The target was the tryptophan synthase alpha chain from Pseudomonadota.

Target sequence: MNNIAQTFKNGKVLIPYITCGDPDLAVTADVIKTVDQTGADIIELGIPFSDPAGEPPIAQRASARALKGGVTTDKVFSMAEKLQSEIKAPFVIMTYANVVFGYGTERFLKRCQETGIKGLLLPDVPFEEKDDFAPLCRKYGVELISMLSTSSGKRVPKIASEAEGFLYGIAAPDATNSEEDVCSKLKAMVCEAKDANPQIPCCIDANGLELEQIQEVLQFADGIVIGAPLLQLLEEKGAEAVNPIREYIGRLKQVMG

Starting minibinder sequence: MTEREKALLYYYAYKIKIFVEKHGEDEEIFSALVSKLMERAEKNGIENPEDFIELVVKVAERL

All structures and binding effects described here were predicted by computation, and none was measured.

## Candidate 1: A7H

A7, in the binder's first helix, only grazed target P126. For the binder in complex with the target, A7H was predicted to be an affinity-neutral change. The variant could not be placed with confidence, so the histidine's contacts remained unknown. The starting design stayed as the reference.

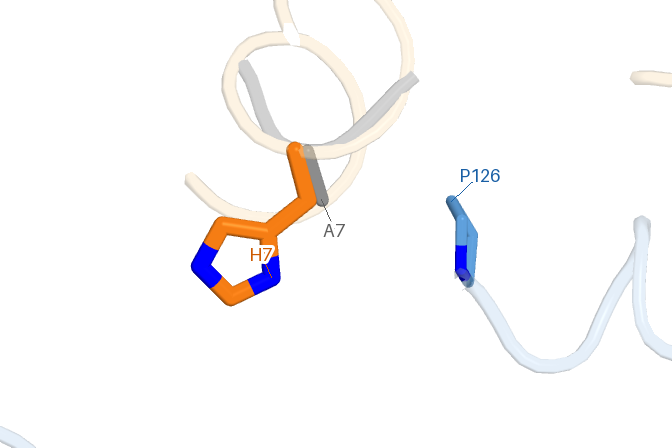
A7H near target P126, with the variant laid onto the earlier design's pose, the old side chain gray, the new one orange and target residues blue. Each close-up shows one of several predicted models, with close polar atoms joined by dashes; the description keeps to bonds found in a majority of the models.

## Candidate 2: E3Q

E3, near the start of the first helix, had no lasting contact with the target. Once E3Q was introduced, the binder was expected to bind about as before. Q3 made no lasting contact either, although binder Y11 now packed against target D132. The charge at position 3 seemed to matter little, and the mutation was not kept.

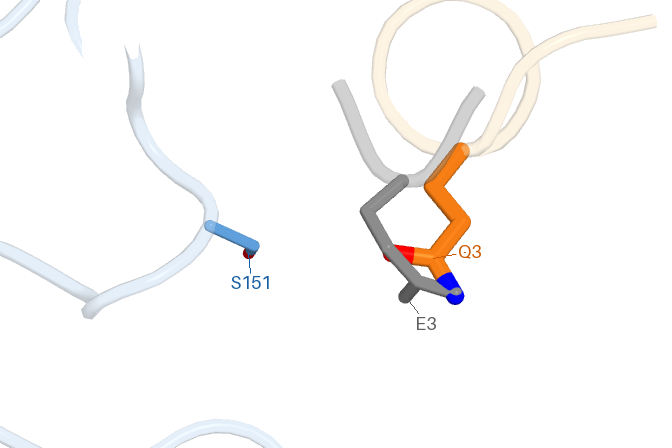
E3Q, shown with target S151.

## Candidate 3: E3A

The same unengaged glutamate was shortened to alanine. Modelled in complex with the target, the E3A variant seemed no different as a binder. A3 also stayed clear of the target, suggesting that side-chain length was as unimportant here as charge. The reference was unchanged.

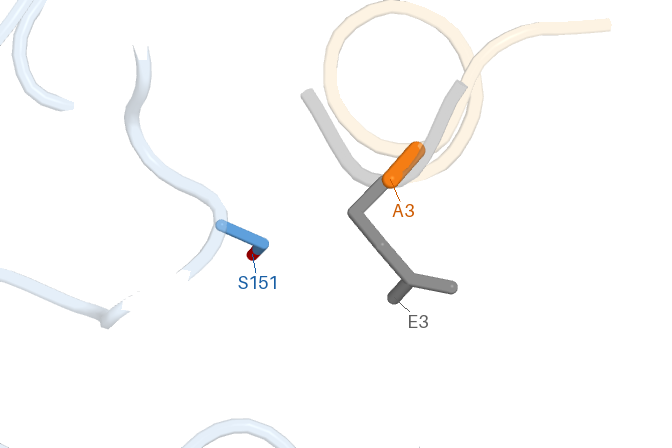
E3A, shown with target S151.

## Candidate 4: Y11F+Y14R+I18E

These mutations lay along one face of the first helix. Y11 packed against target A97, F101, V125, P126 and E129 and hydrogen-bonded to D132. Y14 hydrogen-bonded to target D51 and leaned on N98, while I18 rested on target F101.

With all three mutations engineered in, the binder was predicted to be a looser partner, and its pose was uncertain. Removing the Y11 hydroxyl or bringing charges beside a largely nonpolar patch could each have been costly, but the effects could not be separated. None was retained.

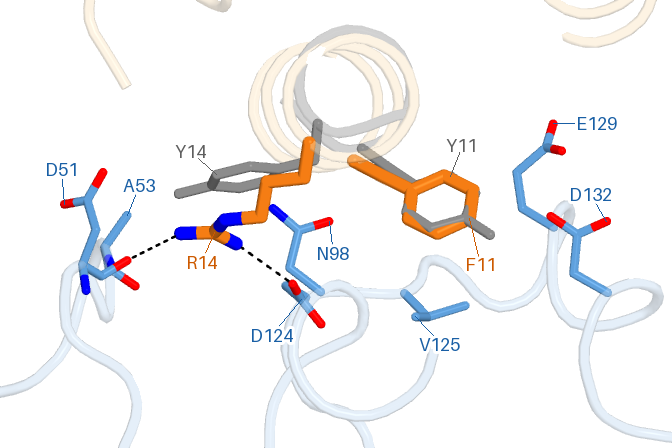
Y11F and Y14R, shown with target D51, A53, N98, D124, V125, E129 and D132.

## Candidate 5: Y14V

Here Y14, with its hydrogen bond to target D51 and its packing on N98, was replaced alone. In the modelled complex, Y14V was an affinity-enhancing change. Valine gave up the hydrogen bond, kept the N98 contact and added packing on target F101. A compact nonpolar group probably suited that aromatic neighbor, whereas an exposed hydrogen bond, competing with water, may have been worth little. This candidate became the reference.

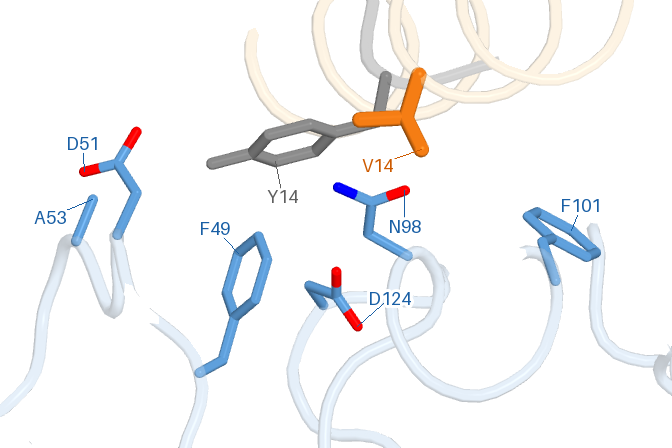
Y14V, shown with target F49, D51, A53, N98, F101 and D124.

## Candidate 6: A7H+Y10H

In the first helix, A7 still only brushed target P126, and Y10 had no steady partner. Once A7H+Y10H was introduced, the binder was predicted to bind more tightly. H7 hydrogen-bonded to the backbone of target P123 and packed on D124 and P126, while H10 just reached D124.

The contacts pointed to H7, yet A7H alone had been neutral in the starting design. Its benefit may therefore have depended on H10 or V14. Both histidines passed into the new reference.

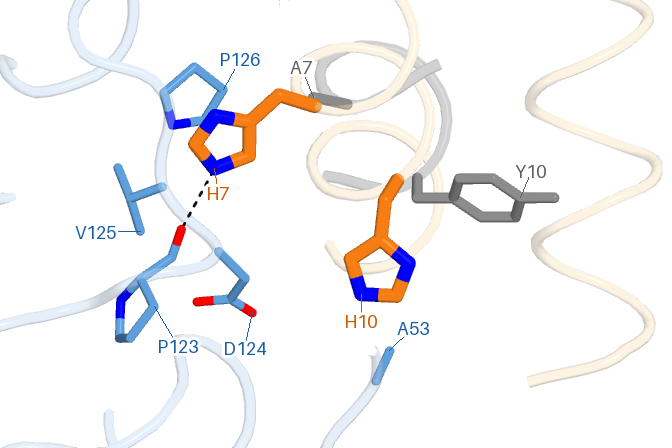
A7H and Y10H, shown with target A53, P123, D124, V125 and P126.

## Candidate 7: H7V

H7 lay against target D124 and P126 and bonded to the P123 backbone. Modelled with the target, the H7V variant appeared to be a weaker binder. Valine retained only the P126 contact. Being shorter and unable to hydrogen-bond through its side chain, it presumably could not engage the rest of this target loop. The reference kept H7.

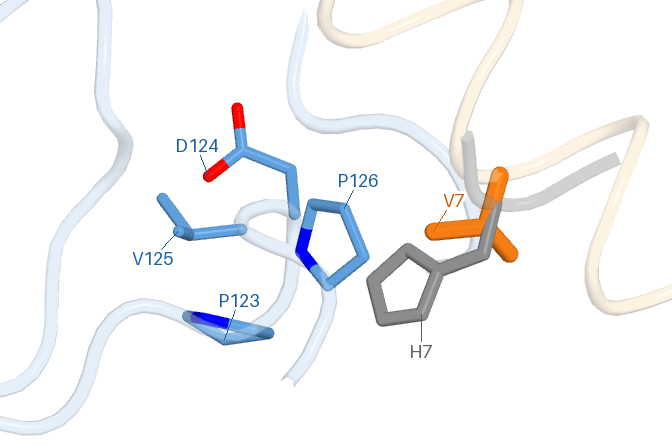
H7V, shown with target P123, D124, V125 and P126.

## Candidate 8: R4F

R4, in the first helix, packed on target E128 and R155. It formed a salt bridge with E128 but also held its positive charge close to that of R155. With R4F engineered in, the target was predicted to find the binder a far tighter partner.

F4 packed on the same residues without the salt bridge, while binder L8 lost its packing on target P126 and binder N44 its packing on target E128. Relief of charge repulsion, together with a flat ring lying against long side chains, probably outweighed these losses. The candidate became the reference.

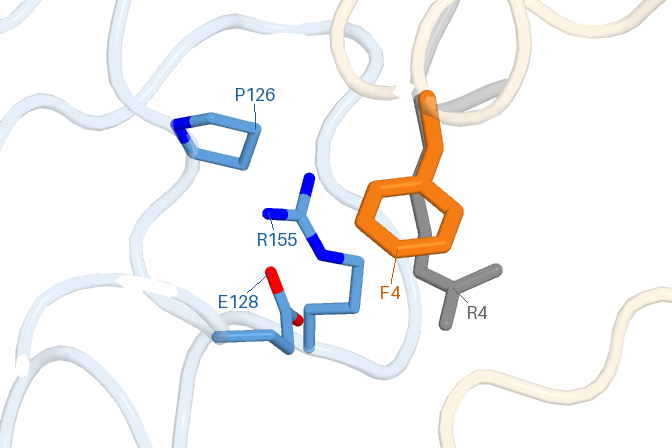
R4F, shown with target P126, E128 and R155.

## Candidate 9: K22E+N44L

K22, late in the first helix, had no regular target contact, and N44, in the second, hydrogen-bonded to target E129. For the complex, K22E+N44L was computed to be roughly affinity-neutral.

E22 remained unengaged, and L44 exchanged the hydrogen bond for packing on target E128. Binder R40 lost its salt bridge to target D132 but gained a hydrogen bond to the E128 backbone. Gains and losses may have cancelled, and neither mutation was kept.

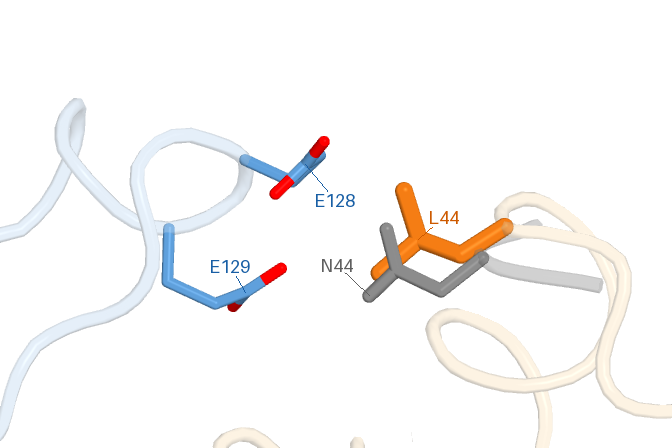
N44L, shown with target E128 and E129.

## Candidate 10: R40E

From the second helix, R40 formed salt bridges with target E129 and D132. Once R40E was made, the binder was predicted to bind far more loosely, and no reliable pose emerged. A carboxylate facing these acidic residues would probably have turned attraction into repulsion. R40 stayed in the reference.

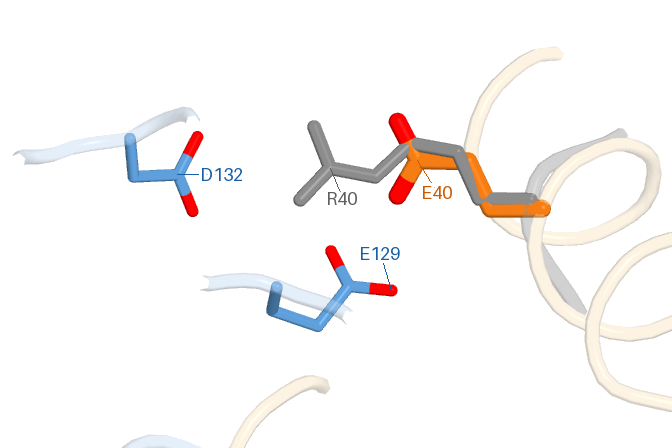
R40E, shown with target E129 and D132.

## Candidate 11: I18A+F19V+D26N

I18 packed on target N98 and F101. Neither F19, its neighbor in the first helix, nor D26, in the following loop, touched the target consistently. The modelled I18A+F19V+D26N variant was seemingly a stronger binder.

A18 kept only the F101 contact, binder V14 regained packing on F101 that had lapsed along the way, and V19 and N26 stayed out of contact. A smaller residue 18 may have let the helix settle better, but no mutation could be credited individually. All three entered the reference.

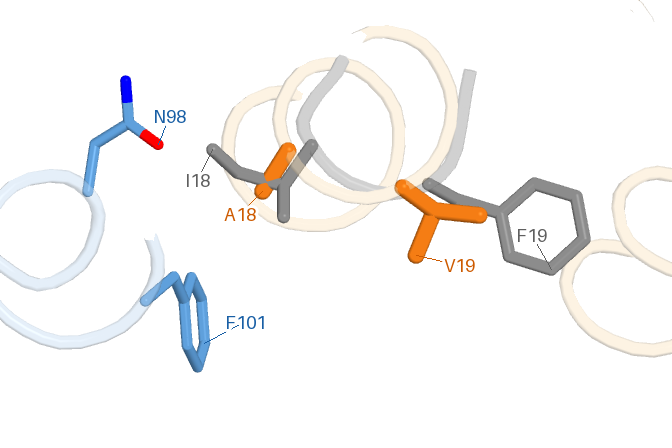
I18A and F19V, shown with target N98 and F101.

## Candidate 12: K15A+L63Y

K15, in the first helix, packed on target F101 and formed a salt bridge with D132. L63, the binder's last residue, lightly touched target D51. With K15A+L63Y built in, the binder was expected to be a looser partner.

A15 lost the salt bridge and scarcely reached F101, and Y63 made no steady contact, although binder H10 now packed on target D124. Losing lysine's charge and long hydrocarbon stem was the likelier cause, but it was not tested alone. The pair was discarded.

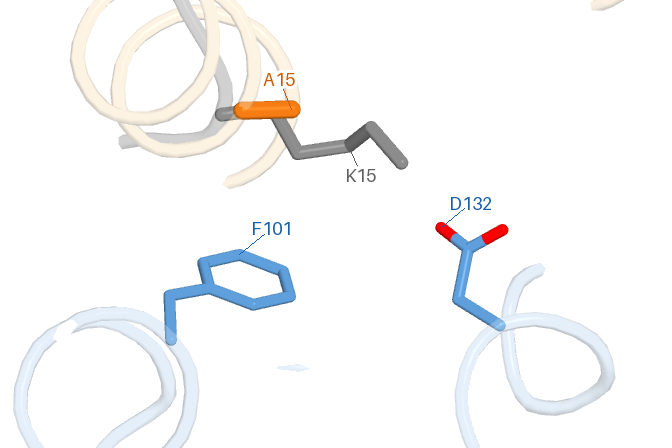
K15A, shown with target F101 and D132.

## Candidate 13: Y12N

Y12, in the first helix, both packed on and hydrogen-bonded to target E129. In the predicted complex, Y12N was an affinity-reducing change. Asparagine hardly reached E129, and binder V14 lost its contact with target N98.

Binder K15 gained a salt bridge to target E129, and binder R40 and N44 gained packing on target E129 and E128, respectively. These apparently could not replace tyrosine's reach and broad ring, so the reference kept Y12.

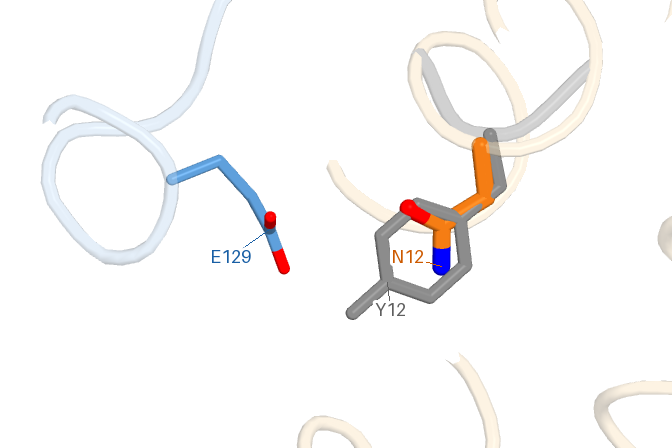
Y12N, shown with target E129.

## Candidate 14: K58E

K58, in the binder's third helix, made no sustained target contact. Once K58E was introduced, the binder was predicted to bind much as before. E58 was likewise unengaged, probably too distant for the charge reversal to matter. The reference did not change.

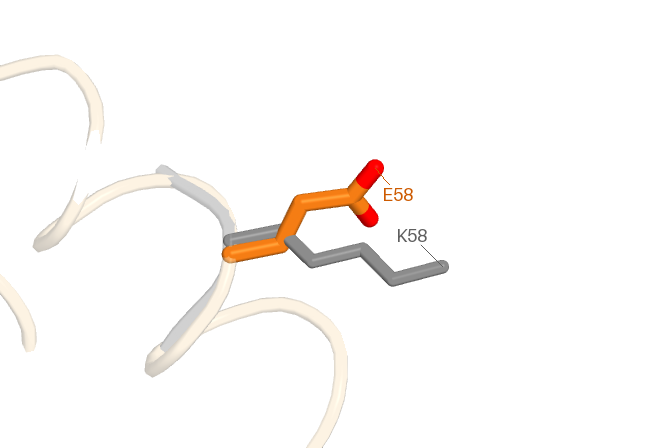
K58E, with no target residue close enough to be drawn.

## Candidate 15: F4L+A18K+R40Q

On the binder, F4 packed against target E128 and R155, A18 rested on target F101, and R40 paired with target E129 and D132. Modelled with the target, the F4L+A18K+R40Q variant seemed a far weaker binder.

L4 and K18 kept their predecessors' partners, but Q40 offered only a hydrogen bond to E129. Binder V14 also lost its packing on target N98, and binder K15 its packing on target F101. The missing salt bridges were a plausible cause, consistent with R40E, although the smaller residue 4 and bulkier residue 18 may have contributed. None of the mutations was kept.

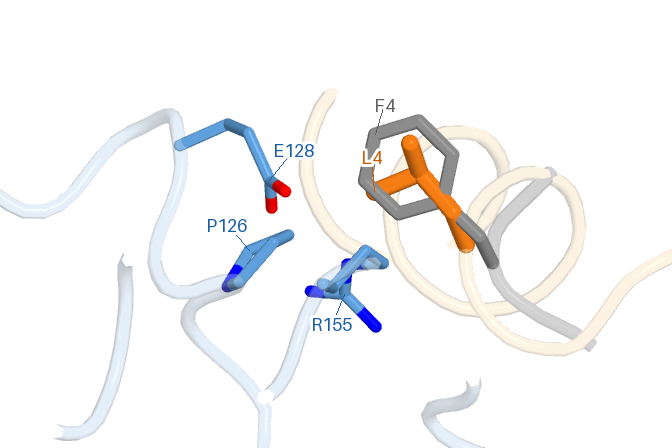
F4L, shown with target P126, E128 and R155.

## The final design

Candidate 11 was the best overall, carrying R4F+A7H+Y10H+Y14V+I18A+F19V+D26N. It was predicted to bind far better than the starting design, with a confidently modelled interface.

Final sequence: MTEFEKHLLHYYAVKIKAVVEKHGENEEIFSALVSKLMERAEKNGIENPEDFIELVVKVAERL

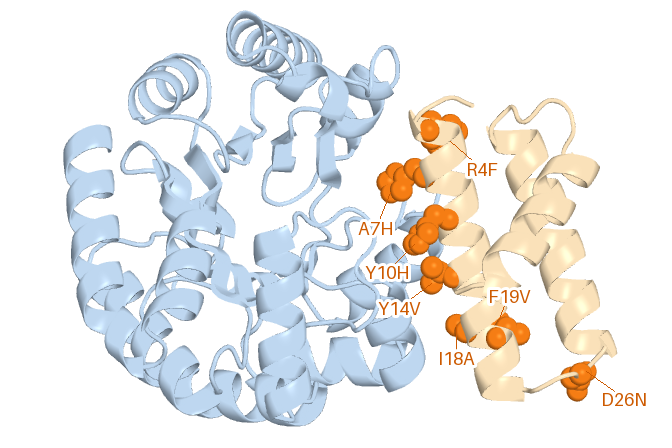
The whole final complex, with the target pale blue, the binder pale orange and the side chains that differ from the start as orange spheres.

## What the target wants

The predictions favored a first helix that presented rings to the target's P123–E129 stretch and nearby R155. An uncharged aromatic at binder position 4 suited target E128 and R155, histidine at 7 reached the P123 backbone, and tyrosine at 12 engaged E129. Binder Y11 sat centrally, packing widely and bonding to target D132, though it was never changed alone.

Farther along, the models favored small nonpolar residues at binder positions 14 and, less certainly, 18, against target F101. They also favored positive charge facing the target's acidic E129 and D132, supplied by binder R40 and probably K15. Binder positions 3 and 58 tolerated the changes tried, as did 22 and 44 when changed together.

The predictions argued against positive charge beside target R155, an acidic residue at binder position 40, and short side chains at 7 and 12. Neutralizing 15 or 40 also looked unfavorable, though each was tried only alongside other mutations.